The target is a cupredoxin domain-containing protein from Halobacteria.

Target sequence: MYRREILQDICVGGGVAIGLSSAGCLGIGSSGAAFPDVDGTLIEMTDDNRFEPDRATIPAGETVVWRTVGYAPHTVTAYGEELPREAEYFASGNFMTEAAARRGASEGAGVLYQGEEYSHTFEVPGEYDYFCIPHEQAEMTGAIIIEPSAESGQGAHRANDR

Starting binder: QNLKNFKFIWFIDVYKKENGETKLIKKKVVDSFDEAEKFLKEVYEEYIKNDKEYQEKLKEKLEEQKELDKPGGFNVGPSKSNIIISFWRFPAPQ

The two are predicted to dock like this:
């Protein structure tokens, strides 16, 4: 009957979805689950409504994987007006524009729940600013900085950090 | 109606904008629209009781959400007292 208020009163952890876990305050420890390694750069989306890291610099051609690690759901949504010239738009749910992503999210589309992932491979150098639609007002934002491919050895090189 | 409410979790976050920064000042997770409204009544009394324009806008948004049986939500703000409310519902984990 008063399930929701009782759960909030017991666990006042910052933004954790206690009702989702029902295991007390476990939400404050991110997700409590170990997730597999990813092929690429991992950005975690947390119960504190953050991208971790919120800024990443990687070479062109690399893949970024975003994963929701807590109980709070999130989106990955590029700001459409600020993309590098000729860059592909990206958003969880595979929307082709920011306006479409925003409409989709208001109806639950493109939302990533605990353990779910979205990936995008960045080909064009530049800075890609993005945000989480439900948490935009909280400034849940991030940036991917794509640098030109590394020096002359890069093309024939089998670099492990790529 | 119970099936509808049992199906969703509501995330309500309250932020305050100060000195160019936005800080989370209150949050609650509940499993019904009625409980979400109850929490927002506390937010009214504590943070926005003197901002009628914001109150009317928030009430209007809440009415739009009252009968929806799908995921979704809204963000409203900032108020005159720099309050931002994020109100979202999502399917409960199975």
């Amino acid at each position: 009957m008063y399930r929701r208020e009782i759960l909030q009163d017991i666990c006042v952890g910052g933004g954790v979805a206690i009702g989702l876990s029902s295991a007390g305050c476990l939400g404050i420890g991110s997700s409590g689950a170990a997730f597999p390694d990813v092929d690429g750069t991992l950005i975690e989306m947390t119960d504190d409504n953050r991208f971790e890291p919120d800024r990443a610099t990687i070479p062109a051609g690399e893949t970024v994987v975003w994963r929701t690690v807590g109980y709070a759901p999130h989106t990955v949504t590029a700001y459409g007006e600020e993309l590098p010239r000729e860059a592909e738009y990206f958003a969880s749910g595979n929307f082709m524009t920011e306006a479409a992503a925003r409409r989709g999210a208001s109806e639950g589309a493109g939302v990533l729940y605990q353990g779910e992932e979205y990936s995008h491979t960045f080909e064009v150098p530049g800075e890609y600013d993005y945000f989480c639609i439900p948490h935009e007002q909280a400034e849940m934002t991030g940036a991917i900085i794509i640098e030109p491919s590394a020096e002359s050895g890069q093309g024939a090189h089998r670099a492990n950090d790529r | 109606q119970n099936l509808k409410n049992f199906k969703f979790i509501w995330f309500i976050d309250v932020y305050k904008k100060e000195n160019g920064e936005t800080k989370l000042i209150k949050k609650k997770v509940v499993d019904s629209f009625d409980e979400a409204e109850k929490f927002l009544k506390e937010v009214y009394e504590e943070y926005i009781k003197n901002d009628k324009e914001y109150q009317e806008k928030l009430k209007e948004k809440l009415e739009e959400q009252k009968e929806l049986d799908k995921p979704g939500g809204f963000n409203v703000g900032p108020s005159k007292s720099n309050i931002i409310i994020s109100f979202w519902r999502f399917p409960a984990p199975q």

All structures and effects described here come from comparing computational predictions of the complex, and none is measured.

The mutation S86T, in strand 4 of the binder, is predicted to strengthen binding. Serine hydrogen-bonds to the backbone of target P134, whereas threonine, with its extra methyl group, packs against target Q137. The binder also shifts, bringing its P91 and P93 into contact with target Y71, so the gain may arise partly away from the mutated site. This variant becomes the template, the design on which further mutations are made.

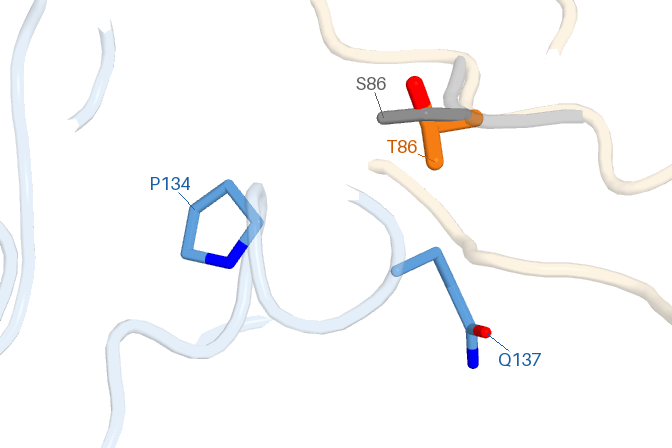
S86T beside target P134 and Q137, with the old side chain gray, the new one orange and target residues blue. Dashes in these pictures mark polar contacts in a single prediction; the text follows the consensus of the predictions, so the two can differ.

N75Q, in strand 3, is disfavored by the calculation. The template's asparagine hydrogen-bonds to the backbone of target I133, while the variant cannot be placed reliably. Glutamine carries the same amide one carbon farther out, a reach that may not suit the way this template sits.

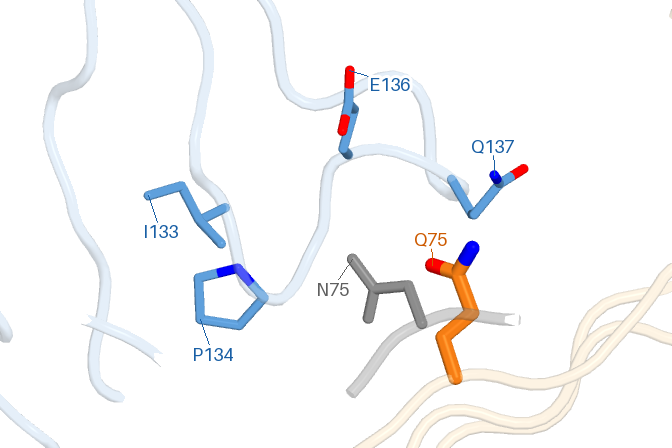
N75Q near target I133, P134, E136 and Q137.

E21R/N75M is predicted to weaken binding greatly and yields no dependable complex. Binder E21, in strand 2, has no stable target contact. Suspicion therefore falls on methionine, whose side chain cannot donate the hydrogen bond to target I133, although the two effects are not separated.

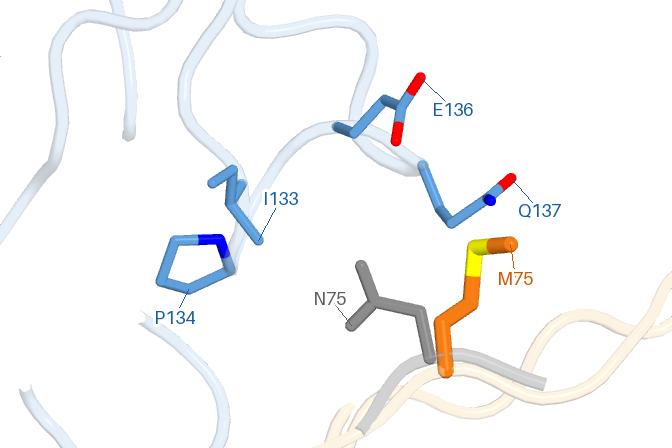
N75M near target I133, P134, E136 and Q137.

With N75D, predicted binding weakens. Aspartate only grazes target I133 and Q137, and the shifted binder loses the hydrogen bond from its P91 backbone to target Y71. A carboxylate cannot donate to a backbone carbonyl, which suggests that the amide NH2 matters here.

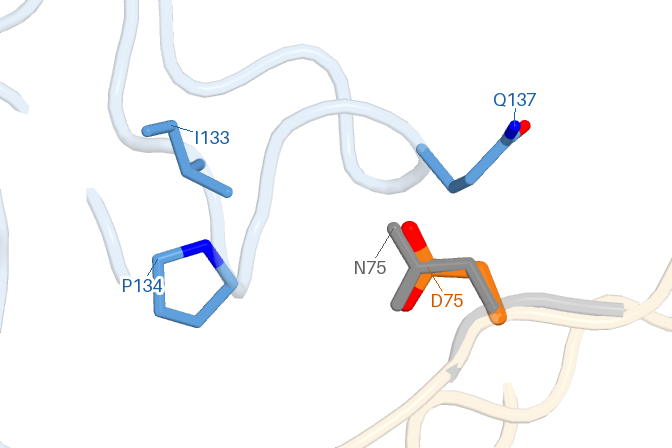
N75D with target I133, P134 and Q137.

The calculation disfavors K70H/G73Y. In the binder loop, K70 packs against target E107, but histidine merely brushes target S106. In strand 3, tyrosine trades glycine's backbone hydrogen bond with S106 for packing on target S106, I133 and P134. The binder moves, gaining hydrogen bonds to target N49 but losing those to G108 and I133. The new contacts apparently do not repay the lost backbone bonds.

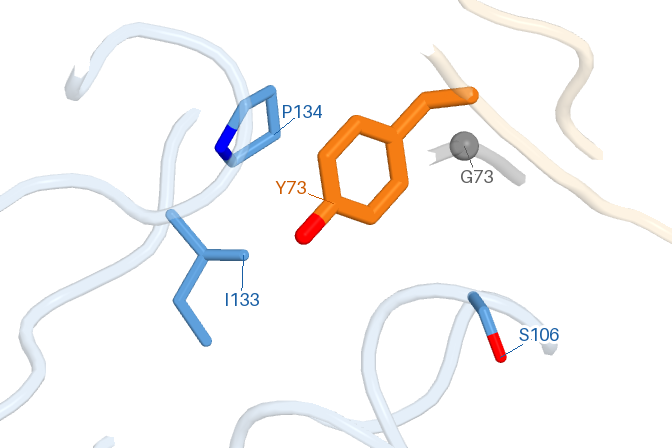
G73Y with target S106, I133 and P134.

A92V, in the binder's terminal loop, is predicted to weaken binding. Alanine lightly touches target Y71, while valine finds no lasting partner. Binder F11 gains packing on target P73 as the pose shifts, but binder P91 and P93 both lose their contacts with Y71, which probably accounts for the cost.

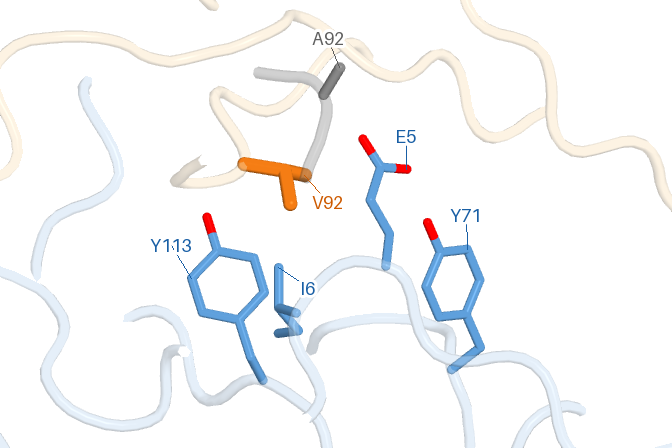
A92V with target E5, I6, Y71 and Y113.

P71Y/A92L leaves predicted binding essentially unchanged, and the template is retained. Binder P71 shares a backbone hydrogen bond with target G108; its replacement only skims target S106, and L92 skims target Y113. The binder loses contacts with target S106, E107 and I133, while its F11 and D13 gain contacts with target A72, P73 and N49. These changes plausibly cancel.

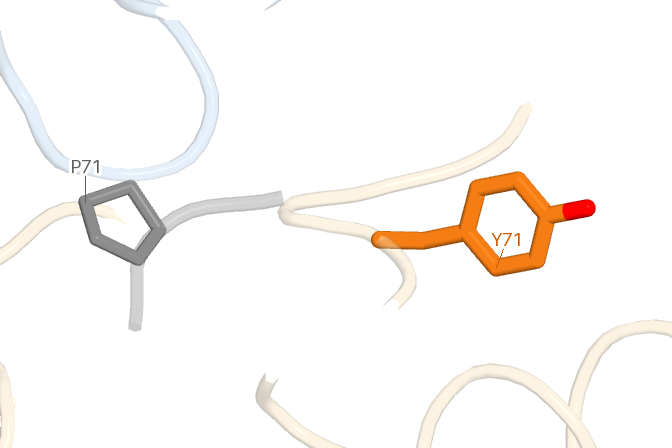
P71Y, with no target residue near enough to be drawn.

F90R/P91I, in strand 4, is strongly disfavored. In the template, F90 rests on target P73 and P134, and P91 packs against target Y113 while its backbone bonds to target Y71. The variant has no credible placement. Putting a charge on a nonpolar patch and removing proline's rigidity could each contribute.

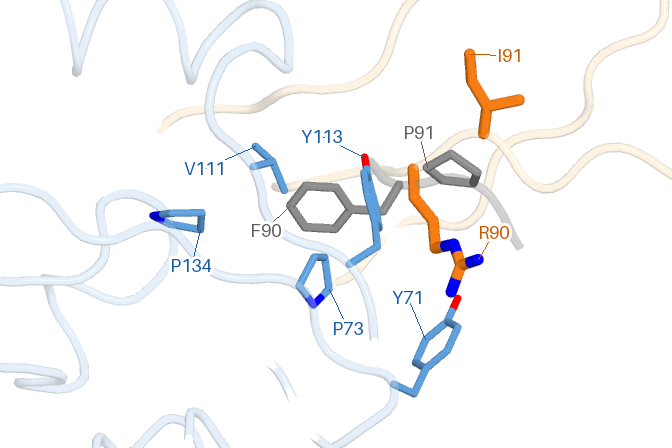
F90R/P91I with target Y71, P73, V111, Y113 and P134.

Predicted binding falls sharply with N75S/I84K, and the complex becomes uncertain. Serine may be too short to reproduce asparagine's bond to target I133. Lysine, meanwhile, introduces a charge in strand 4 where isoleucine packed against target Q137. Either could be responsible.

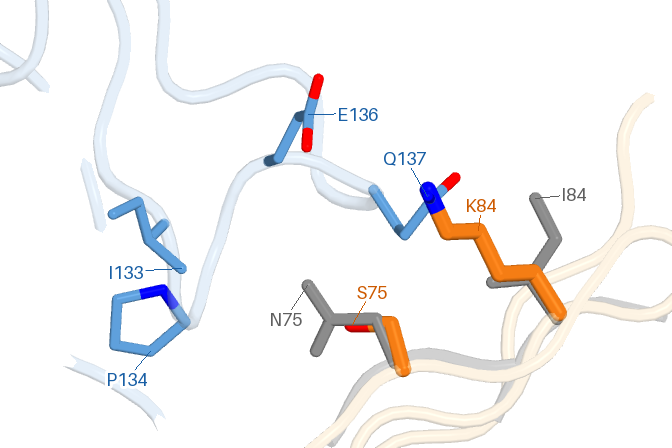
N75S/I84K with target I133, P134, E136 and Q137.

Y15E/E21D is predicted to weaken binding, with no reliable pose. In the template, Y15 of strand 1 makes only glancing contact with target Q137 and A138, and E21 has no steady partner. Losing the aromatic ring may matter, but such sparse contacts explain little.

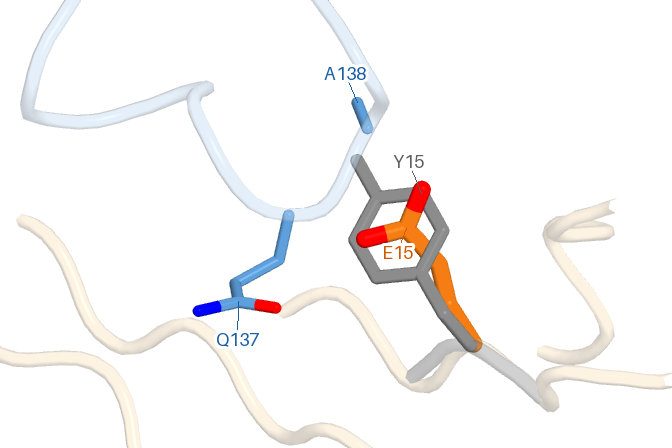
Y15E beside target Q137 and A138.

The calculation heavily disfavors L68T/W88I and settles on no clear complex. Binder loop residue L68 hardly reaches target S106, whereas W88 in strand 4 covers target A105, I133 and P134. Loss of the broad indole ring is the likelier cause, though it is not tested alone.

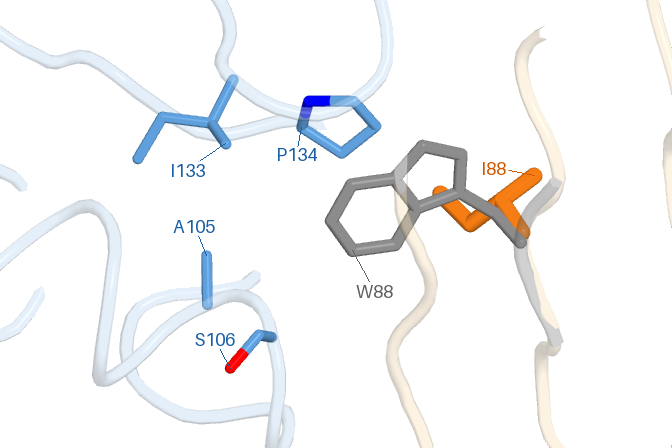
W88I with target A105, S106, I133 and P134.

N50E/Q65M is disfavored, and its placement is unresolved. Binder N50 lies in a loop with no consistent target contact, and Q65 in helix 2 only brushes target S106. The contacts do not explain this result.

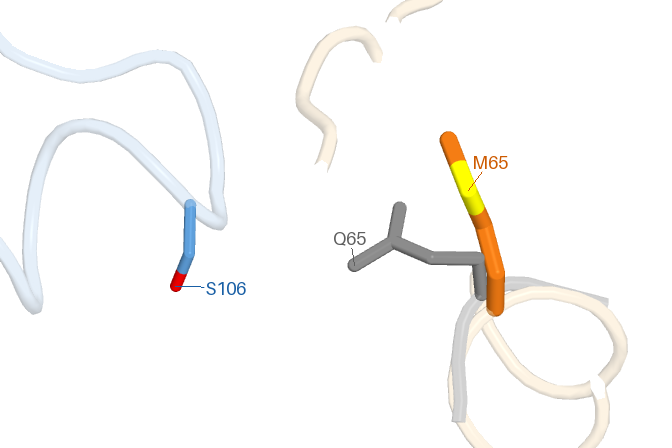
Q65M beside target S106.

G73L is predicted to weaken binding severely. The template's glycine forms a backbone-to-backbone hydrogen bond with target S106, and the leucine variant has no trustworthy pose. Since the tyrosine variant also lost this bond, the close approach probably depends on having little bulk at this position.

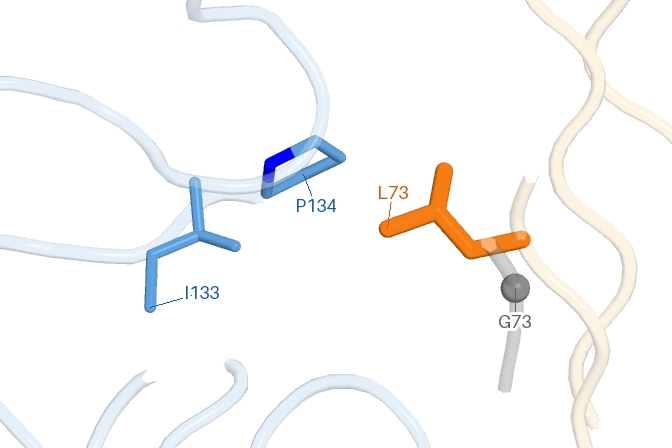
G73L beside target I133 and P134.

N75I brings a large loss in predicted binding and leaves the complex poorly defined. Isoleucine is branched and nonpolar, with no side-chain donor for the backbone of target I133. The result reinforces the inference that this position needs a hydrogen-bond donor.

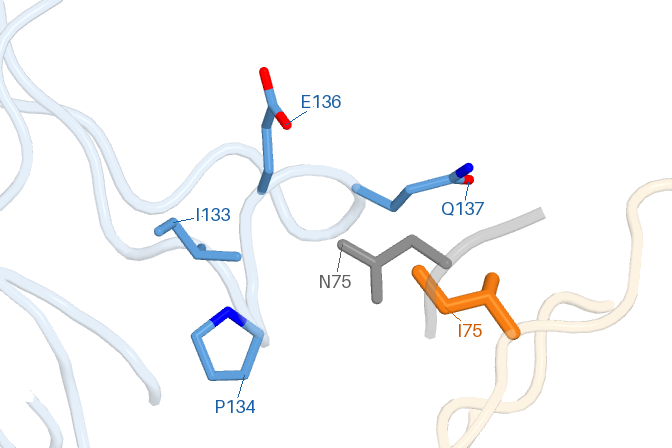
N75I near target I133, P134, E136 and Q137.

K27R/Y44E is predicted to strengthen binding greatly, and the binder adopts a different pose. In the template, K27 of strand 2 has no stable partner. Arginine forms a salt bridge with target D47 and hydrogen-bonds to both the D47 backbone and target N49, as its guanidinium group can donate in several directions at once. Binder position 44, in helix 1, makes no steady contact before or after. Arginine is thus the likelier source of the gain, although an indirect role for Y44E cannot be excluded. Both mutations join S86T in the template.

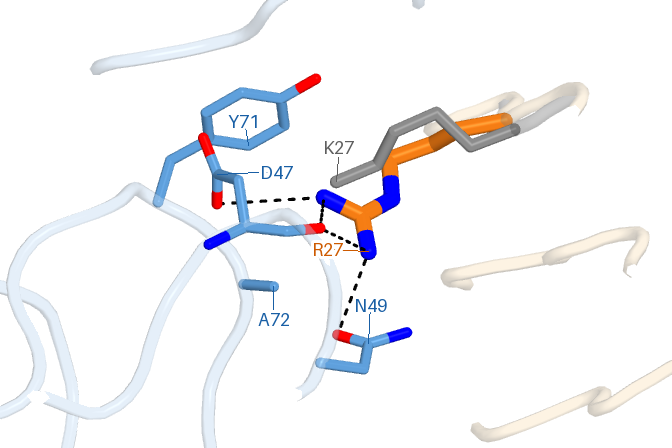
K27R with target D47, N49, Y71 and A72.

T22I/W88M is strongly disfavored, giving no dependable pose. In the current template, T22 of strand 2 packs against target A138 and hydrogen-bonds to target E139 and, through its backbone, to target R50. Binder W88 lies on target I133 and P134 and bonds to the P134 backbone. Each mutation removes a side-chain donor and alters the packing shape, so either or both may be at fault.

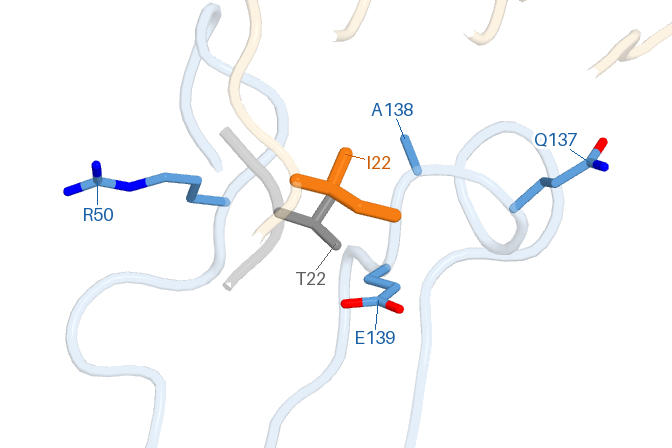
T22I with target R50, Q137, A138 and E139.

N75Q, made on the current template, is strongly favored by the calculation and is kept. Here asparagine only packs against target Q137. Glutamine hydrogen-bonds to the backbone of target I133, P134, E136 and Q137, and packs against P134, H135 and Q137. As the pose adjusts, binder T86 gains packing on target H135, while binder W88 loses its hydrogen bond to P134. The same mutation was disfavored before K27R/Y44E, whose altered pose presumably lets the longer side chain fit into this target loop. A mutation's value can thus depend on the rest of the design.

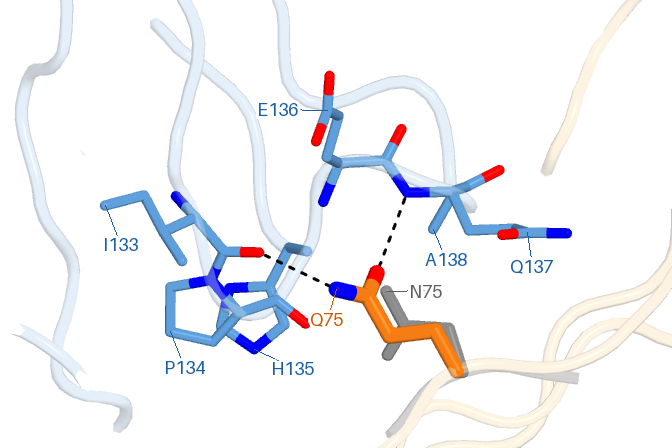
N75Q with target I133, P134, H135, E136, Q137 and A138.

The best design overall carries K27R/Y44E/N75Q/S86T. It is predicted to bind far more strongly than the starting binder, and its interface is modelled with confidence.

Final sequence: QNLKNFKFIWFIDVYKKENGETKLIKRKVVDSFDEAEKFLKEVEEEYIKNDKEYQEKLKEKLEEQKELDKPGGFQVGPSKSNIIITFWRFPAPQ

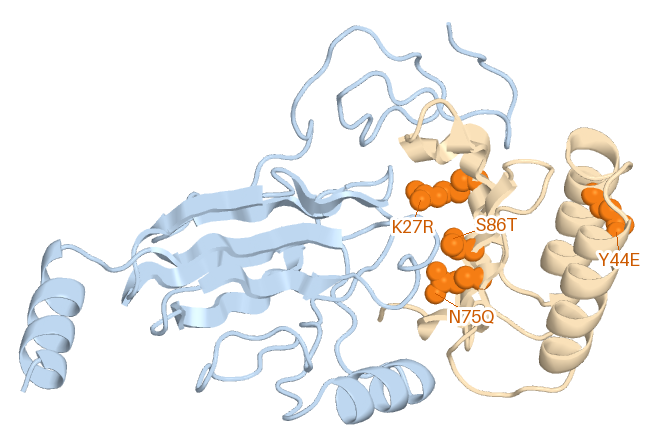
The final complex, with the target pale blue, the binder pale orange and side chains that differ from the start as orange spheres.

Against this target, the predictions favor two polar anchors. One is an amide at binder position 75 that donates to the backbone of the target's I133–Q137 loop, with glutamine preferred once K27R/Y44E is present. The other appears to be arginine at binder position 27, facing target D47 and N49. Binder D13 and Y15 add hydrogen bonds to target N49, and binder K17 and T22 engage target E139.

Beside these anchors, the predictions favor broad packing surfaces: aromatic binder residues F11, W88 and F90 over the patch around target P73, I133 and P134, isoleucine at 84 against target Q137 and A138, and threonine at 86 against target H135. They argue against bulk at binder G73, valine at 92, and nonpolar or acidic side chains at 75. Replacing binder W88 or F90 also looks costly, although that evidence comes only from paired mutations.